Client: My target is the DUF5655 domain-containing protein from Proteus vulgaris: MEVRRSSYTLEDHPYIAIGASKDLYQAFRKEVLALDENVEEEFLKLYVAFKLDTNIVDVIPQVSGLLLSLNCKYTDIYDPKGICNDMTNIGHWGNGDVELRINNVSDISYAIQLIRQVIDMQIEG

The starting design is an 88-residue minibinder: MVKKLMKKAEKLSKKLNDYEREQLKDALVGIYVNIATANKKQKKALKRVYKKKAKDLKEEPLPNFSEPFNEGMIVAFMIGYEKLKELQ

Structure prediction before any mutation:
Amino acid sequence: MEVRRSSYTLEDHPYIAIGASKDLYQAFRKEVLALDENVEEEFLKLYVAFKLDTNIVDVIPQVSGLLLSLNCKYTDIYDPKGICNDMTNIGHWGNGDVELRINNVSDISYAIQLIRQVIDMQIEG
Amino acid sequence: MVKKLMKKAEKLSKKLNDYEREQLKDALVGIYVNIATANKKQKKALKRVYKKKAKDLKEEPLPNFSEPFNEGMIVAFMIGYEKLKELQ
């Protein structure tokens, strides 16, 4: 990876480096990276991207949770719990139209199910 | 300096849509919480992070957000930087 003057690391994201969301992020990160050996973590200016060939989920660290942006169309995701928000045509974080928040470790399993859908969509498309 | 920046953040907040306003509020709250809970070593690291983020955002704004939001985020990071500078 090319290192630039604007390259970022975990330490540039205080909520997950030293803050209350640190443990939640590490647990979430472990599960996302386990989805596929080629998934890569990239730290950006204001959020963290998880990528295959393109972004699958962007993580916006918050004081006591993680805001997740899924790189898919809102109409294409199966969300039986109804916790995803439609960000189509609204200025928002990340590269996707679907946003949800997770607040504790028990939320991770469902978030991973949603991310698997994104990965499947990208393989088919 | 912090008071002046806070007034600017308030003025910018009035120009934001509801989502942008909530995101700016979350950023300001989070910066305040980080400073209040950080130890001495962590405060030094936070000061550098906030300065870097303010600089980088000035140089390359977020394309998916309004100009007032980008300015608001820059102001938020500057508030964090200035508060920590006062503690040194």

Where does it sit?

Consultant: Binder helix 3 lies along target Y8, D12, P14, I18, K45 and L46. Helix 2 reaches target Y15, V63 and the region around W93, which the binder's loop and helix 4 also touch. All structures and binding effects here come from computation rather than measurement.

Client: What does L57D do? That helix 3 leucine rests against target K45.

Consultant: Predicted affinity falls sharply, and the mutant has no reliable placement. Aspartate might seem a natural partner for lysine, but the leucine probably serves to cover the lysine's hydrocarbon stem.

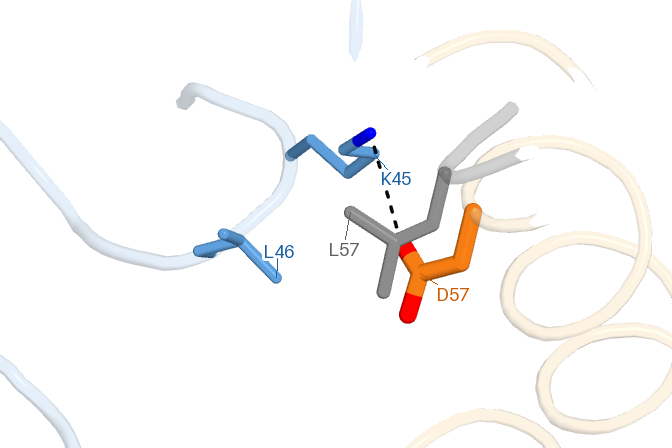
L57D near target K45 and L46, with the old side chain gray, the new one orange and target residues blue. The close-ups each come from a single predicted structure, whose polar contacts are dashed; the text follows the consensus of the predictions, so the two can differ.

Client: And F65W, in the loop that lies against target G91, H92 and W93?

Consultant: It is a poorer predicted binder than the start. Tryptophan keeps those contacts and adds a hydrogen bond to the H92 backbone, but binder L62 loses target W93. The larger ring may disturb its neighbor's fit.

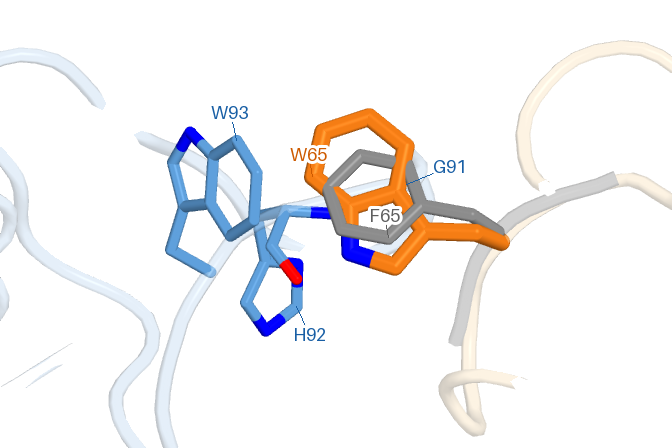
F65W beside target G91, H92 and W93.

Client: Helix 3's D56 hydrogen-bonds to target Y8 and meets target K45 through packing and a backbone hydrogen bond. What about D56Q?

Consultant: It is predicted to destabilize the complex greatly, leaving no dependable pose. The site may need a short, negatively charged side chain between that tyrosine and lysine.

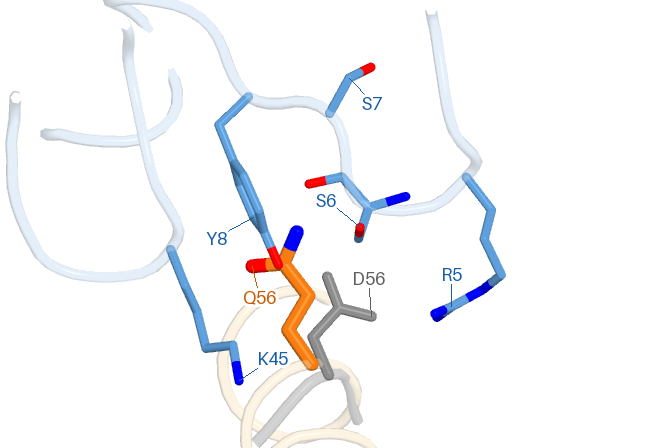
D56Q overlaid on the earlier design's pose, with target R5, S6, S7, Y8 and K45.

Client: How about I31T in helix 2, where the backbone hydrogen-bonds to target Y15?

Consultant: Predicted affinity rises, making this the running best. Threonine only grazes Y15, but binder Q23 gains a hydrogen bond to target Q62, while binder D26 contacts Q62 and bonds to Y15 through its backbone. The benefit seems indirect, perhaps from how the helix settles.

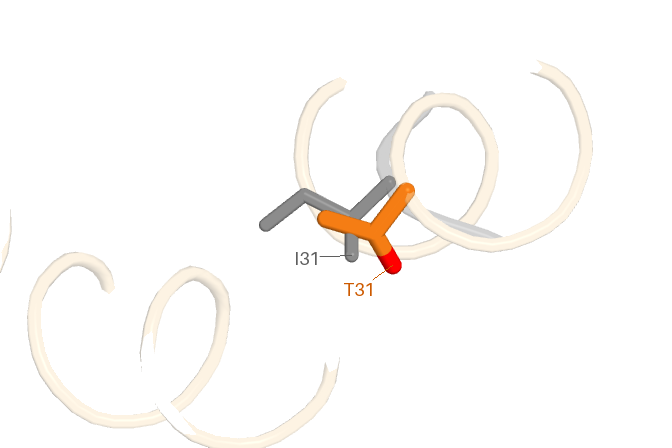
I31T, with no target residue near enough to be drawn.

Client: With T31 carried forward, what does Q23E do? This helix 2 glutamine hydrogen-bonds to target Q62 and W93 and leans on W93.

Consultant: The mutant is predicted to bind far worse. Glutamate keeps those contacts and adds a salt bridge to target R101, while binder Y19 loses target I90. That hardly explains so large a drop, though partly burying a charge could be costly.

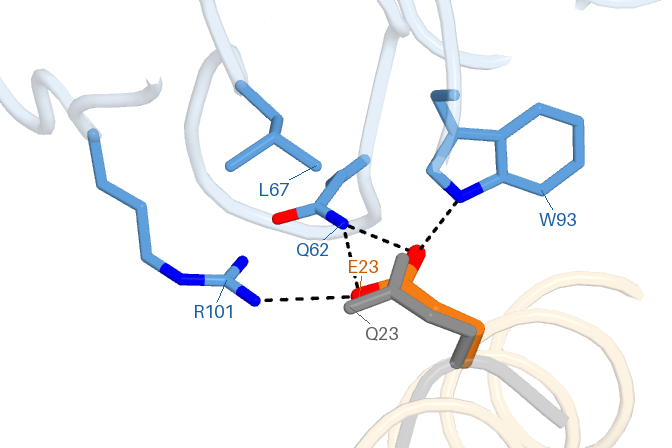
Q23E among target Q62, L67, W93 and R101.

Client: Loop residue E60 hydrogen-bonds to target K45 through its backbone. What happens with E60D?

Consultant: By the model, it is much less likely to bind, and no trustworthy pose emerges. Since the charge is unchanged, side-chain length or the loop's preferred shape may matter.

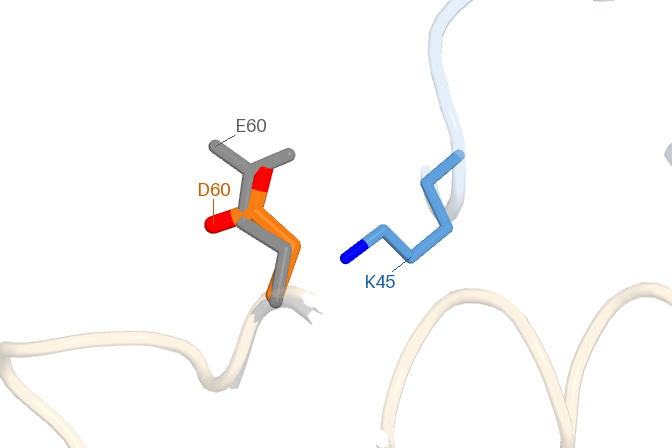
E60D overlaid on the earlier design's pose, with target K45.

Client: And K53E? That helix 3 lysine touches target D12 and L46 and hydrogen-bonds to the D12 backbone.

Consultant: Predicted affinity falls. Glutamate loses the hydrogen bond and only brushes target D12, K45 and L46. It cannot replace lysine as a hydrogen-bond donor, and D12 probably repels it.

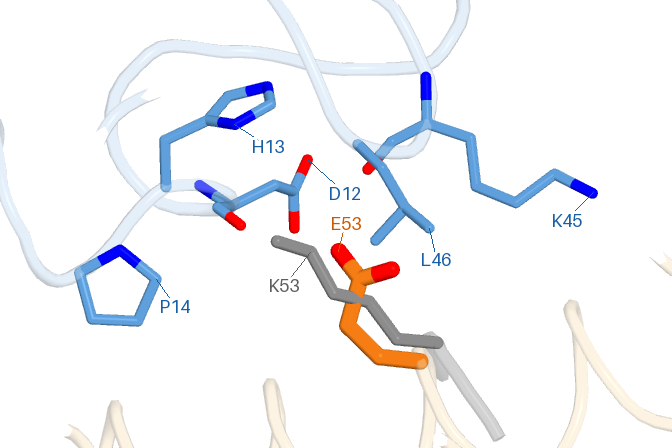
K53E with target D12, H13, P14, K45 and L46.

Client: Y19 in helix 2 sits against target M87, I90 and H92 and hydrogen-bonds to E99. How does Y19F fare?

Consultant: It is predicted to bind worse. The ring contacts target L67, M87, H92, W93 and E99, but the hydrogen bond disappears with the hydroxyl. Packing apparently cannot make up for it.

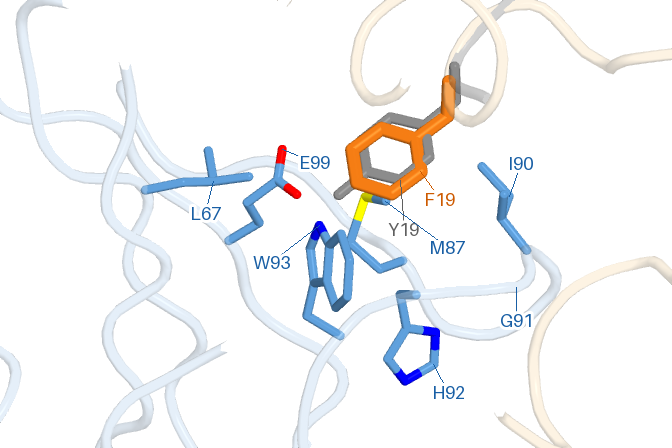
Y19F amid target L67, M87, I90, G91, H92, W93 and E99.

Client: What about A27R, at a helix 2 alanine that just grazes target Y15?

Consultant: This mutation is predicted to stabilize the complex, so it joins I31T in the running best. Arginine lightly touches target Y15, L46 and P61, and binder K53 shifts its packing from target L46 to K45. These small changes offer no clear explanation.

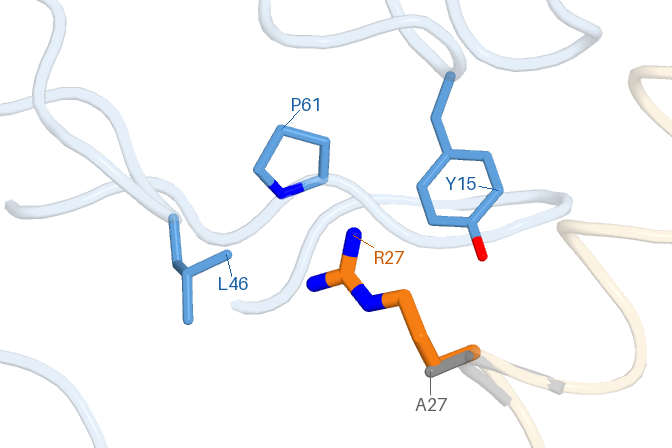
A27R near target Y15, L46 and P61.

Client: Helix 4's F69 rests on target W93. What does F69L do?

Consultant: Predicted affinity falls steeply. Leucine makes no lasting target contact, and the pose shifts. Binder K53, L62 and F65 lose their packing against target K45, W93 and G91, respectively. The aromatic ring likely helps seat the whole binder.

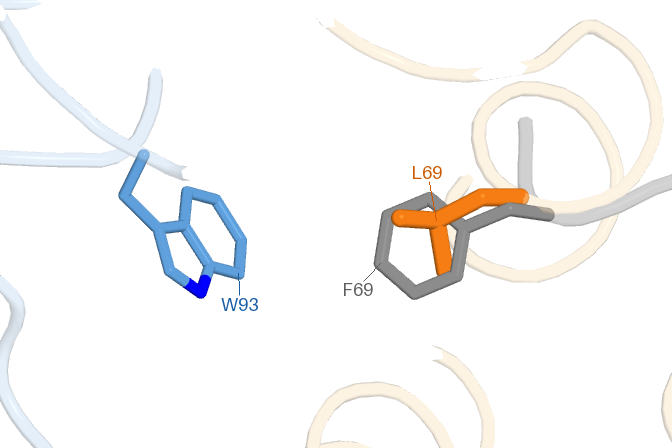
F69L beside target W93.

Client: And N34L/A45K/A54V? Binder N34, in helix 2, touches target Y15, while neither helix 3 alanine has a steady target contact.

Consultant: The mutant is a better predicted binder, and all three mutations enter the running best. L34 spans target P14, Y15 and I18, the binder's new K45 touches target E11, and V54 stays off the interface. Binder Y19 gains target W93 and binder D26 adds a hydrogen bond to target Y15, though binder K53 loses some packing. Leucine plausibly suits that hydrophobic patch, but the credit belongs to the set.

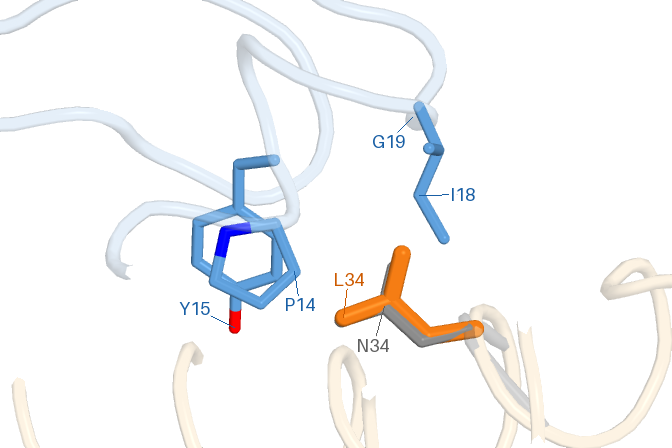
N34L with target P14, Y15, I18 and G19.

Client: What does L34A then do, with that leucine covering target P14, Y15 and I18?

Consultant: It gives a far poorer predicted binder. Alanine reaches only P14. Binder R27 gains hydrogen bonds to target Y15 and L46, but binder D26 loses one to Y15, and binder Y19 and V33 lose target W93 and V63, respectively. This suggests that position 34 needs enough bulk to cover the patch.

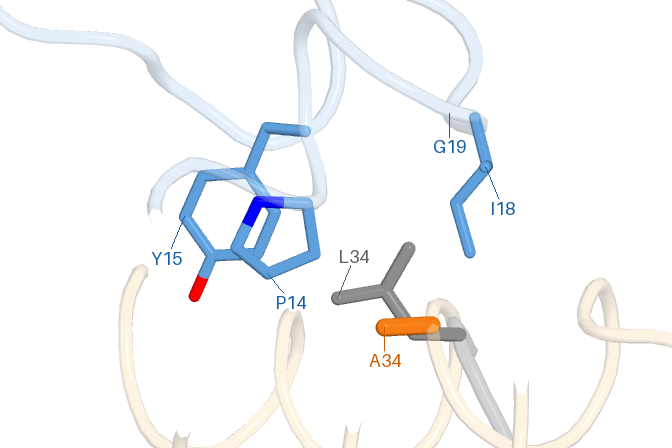
L34A with target P14, Y15, I18 and G19.

Client: How about R48M, where the helix 3 arginine skims target E11?

Consultant: Predicted affinity is essentially unchanged, and the running best keeps R48. Methionine has no persistent target contact, so this position probably contributes little.

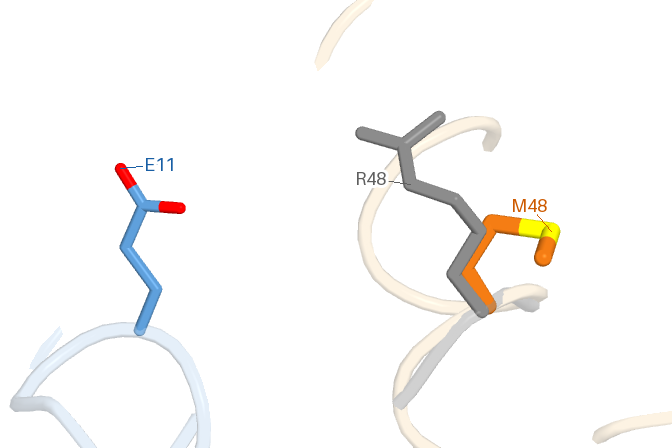
R48M near target E11.

Client: What of D26S/E60Q/F77V? D26 in helix 2 touches target Y15, Q62 and V63, hydrogen-bonding to Y15 and the V63 backbone. Binder E60's backbone bonds to target K45, and helix 4's F77 lies against target L46.

Consultant: Together they are predicted to destabilize the complex severely, and the binder finds no convincing placement. Lost hydrogen bonds, lost charge or reduced hydrophobic bulk could each contribute, but their effects cannot be separated.

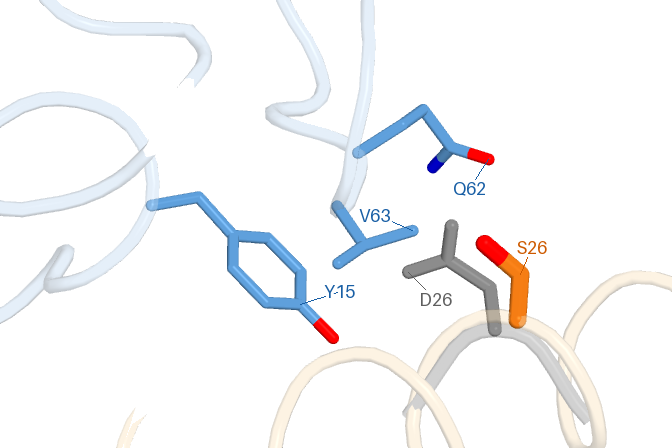
D26S overlaid on the earlier design's pose, with target Y15, Q62 and V63.

Client: And D26I/Q42V/N64Y? Binder D26 has those same partners, helix 3's Q42 touches target I18, and loop residue N64 brushes target G91, H92 and G94.

Consultant: This mutant is less likely to bind, by the model. I26 keeps only target Q62, V42 still meets I18, and Y64 grazes G91 and H92. Binder Y19 loses target W93, and binder K45 loses target E11. The missing D26 hydrogen bonds are a plausible cause, though that mutation is not isolated.

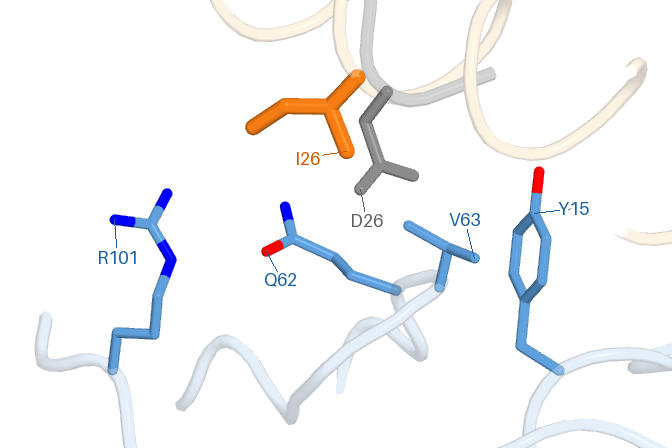
D26I near target Y15, Q62, V63 and R101.

Client: What about Q23F/R48K/K53A? Binder Q23 hydrogen-bonds to target Q62 and W93, and R48 skims target E11. Binder K53 now bonds to the backbones of target D12 and K45 and touches target L46.

Consultant: The combination is predicted to bind worse. F23 lies against target I60, Q62 and W93 without hydrogen bonds, while K48 and A53 make no steady contact. Binder R27 gains hydrogen bonds to target Y15 and P61, but binder D26 loses one to Y15, and binder V33 and M73 lose target V63 and W93, respectively. The polar losses at 23 and 53 may both matter.

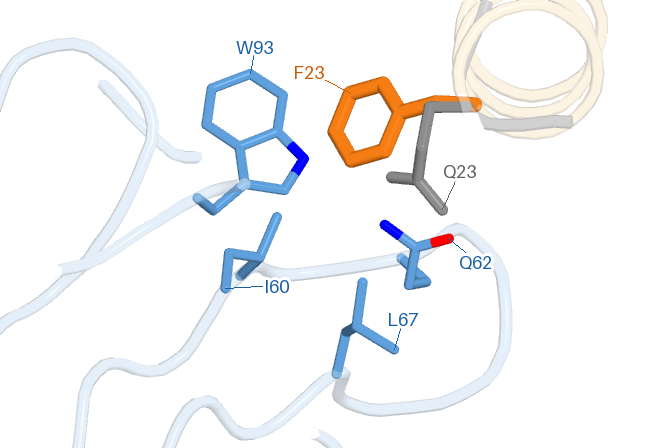
Q23F among target I60, Q62, L67 and W93.

Client: Which design comes out best overall?

Consultant: The one carrying A27R/I31T/N34L/A45K/A54V, which is predicted to bind far better than the start and has a confidently modelled interface: MVKKLMKKAEKLSKKLNDYEREQLKDRLVGTYVLIATANKKQKKKLKRVYKKKVKDLKEEPLPNFSEPFNEGMIVAFMIGYEKLKELQ

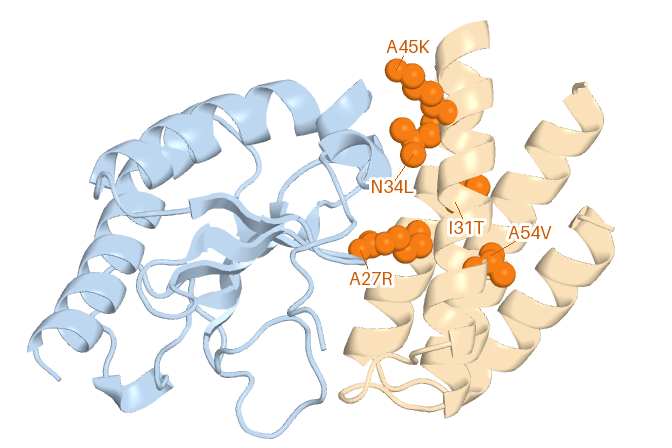
The whole final complex, with the target pale blue, the binder pale orange and side chains that differ from the start as orange spheres.

Client: So what does this target want from a binder?

Consultant: The predictions favor aromatic rings around target W93: phenylalanine at binder 65 and 69, and tyrosine at 19, whose hydroxyl reaches target E99. They favor leucine at binder 34 over target P14, Y15 and I18, and at binder 57 against target K45.

Among the binder's polar contacts, they favor neutral Q23, the donor K53, and the acids D56 and E60. D26 probably belongs with them, though it is only ever changed alongside other residues. T31 and R27 each improve predicted binding despite little direct contact, while position 48 looks tolerant.

They argue against shrinking binder 34 or 69, enlarging 65, shortening 60, swapping D56 for glutamine, or placing an acid at 23, 53 or 57. Even an added salt bridge or hydrogen bond can come with lower predicted affinity, so judge each new contact together with the packing around it.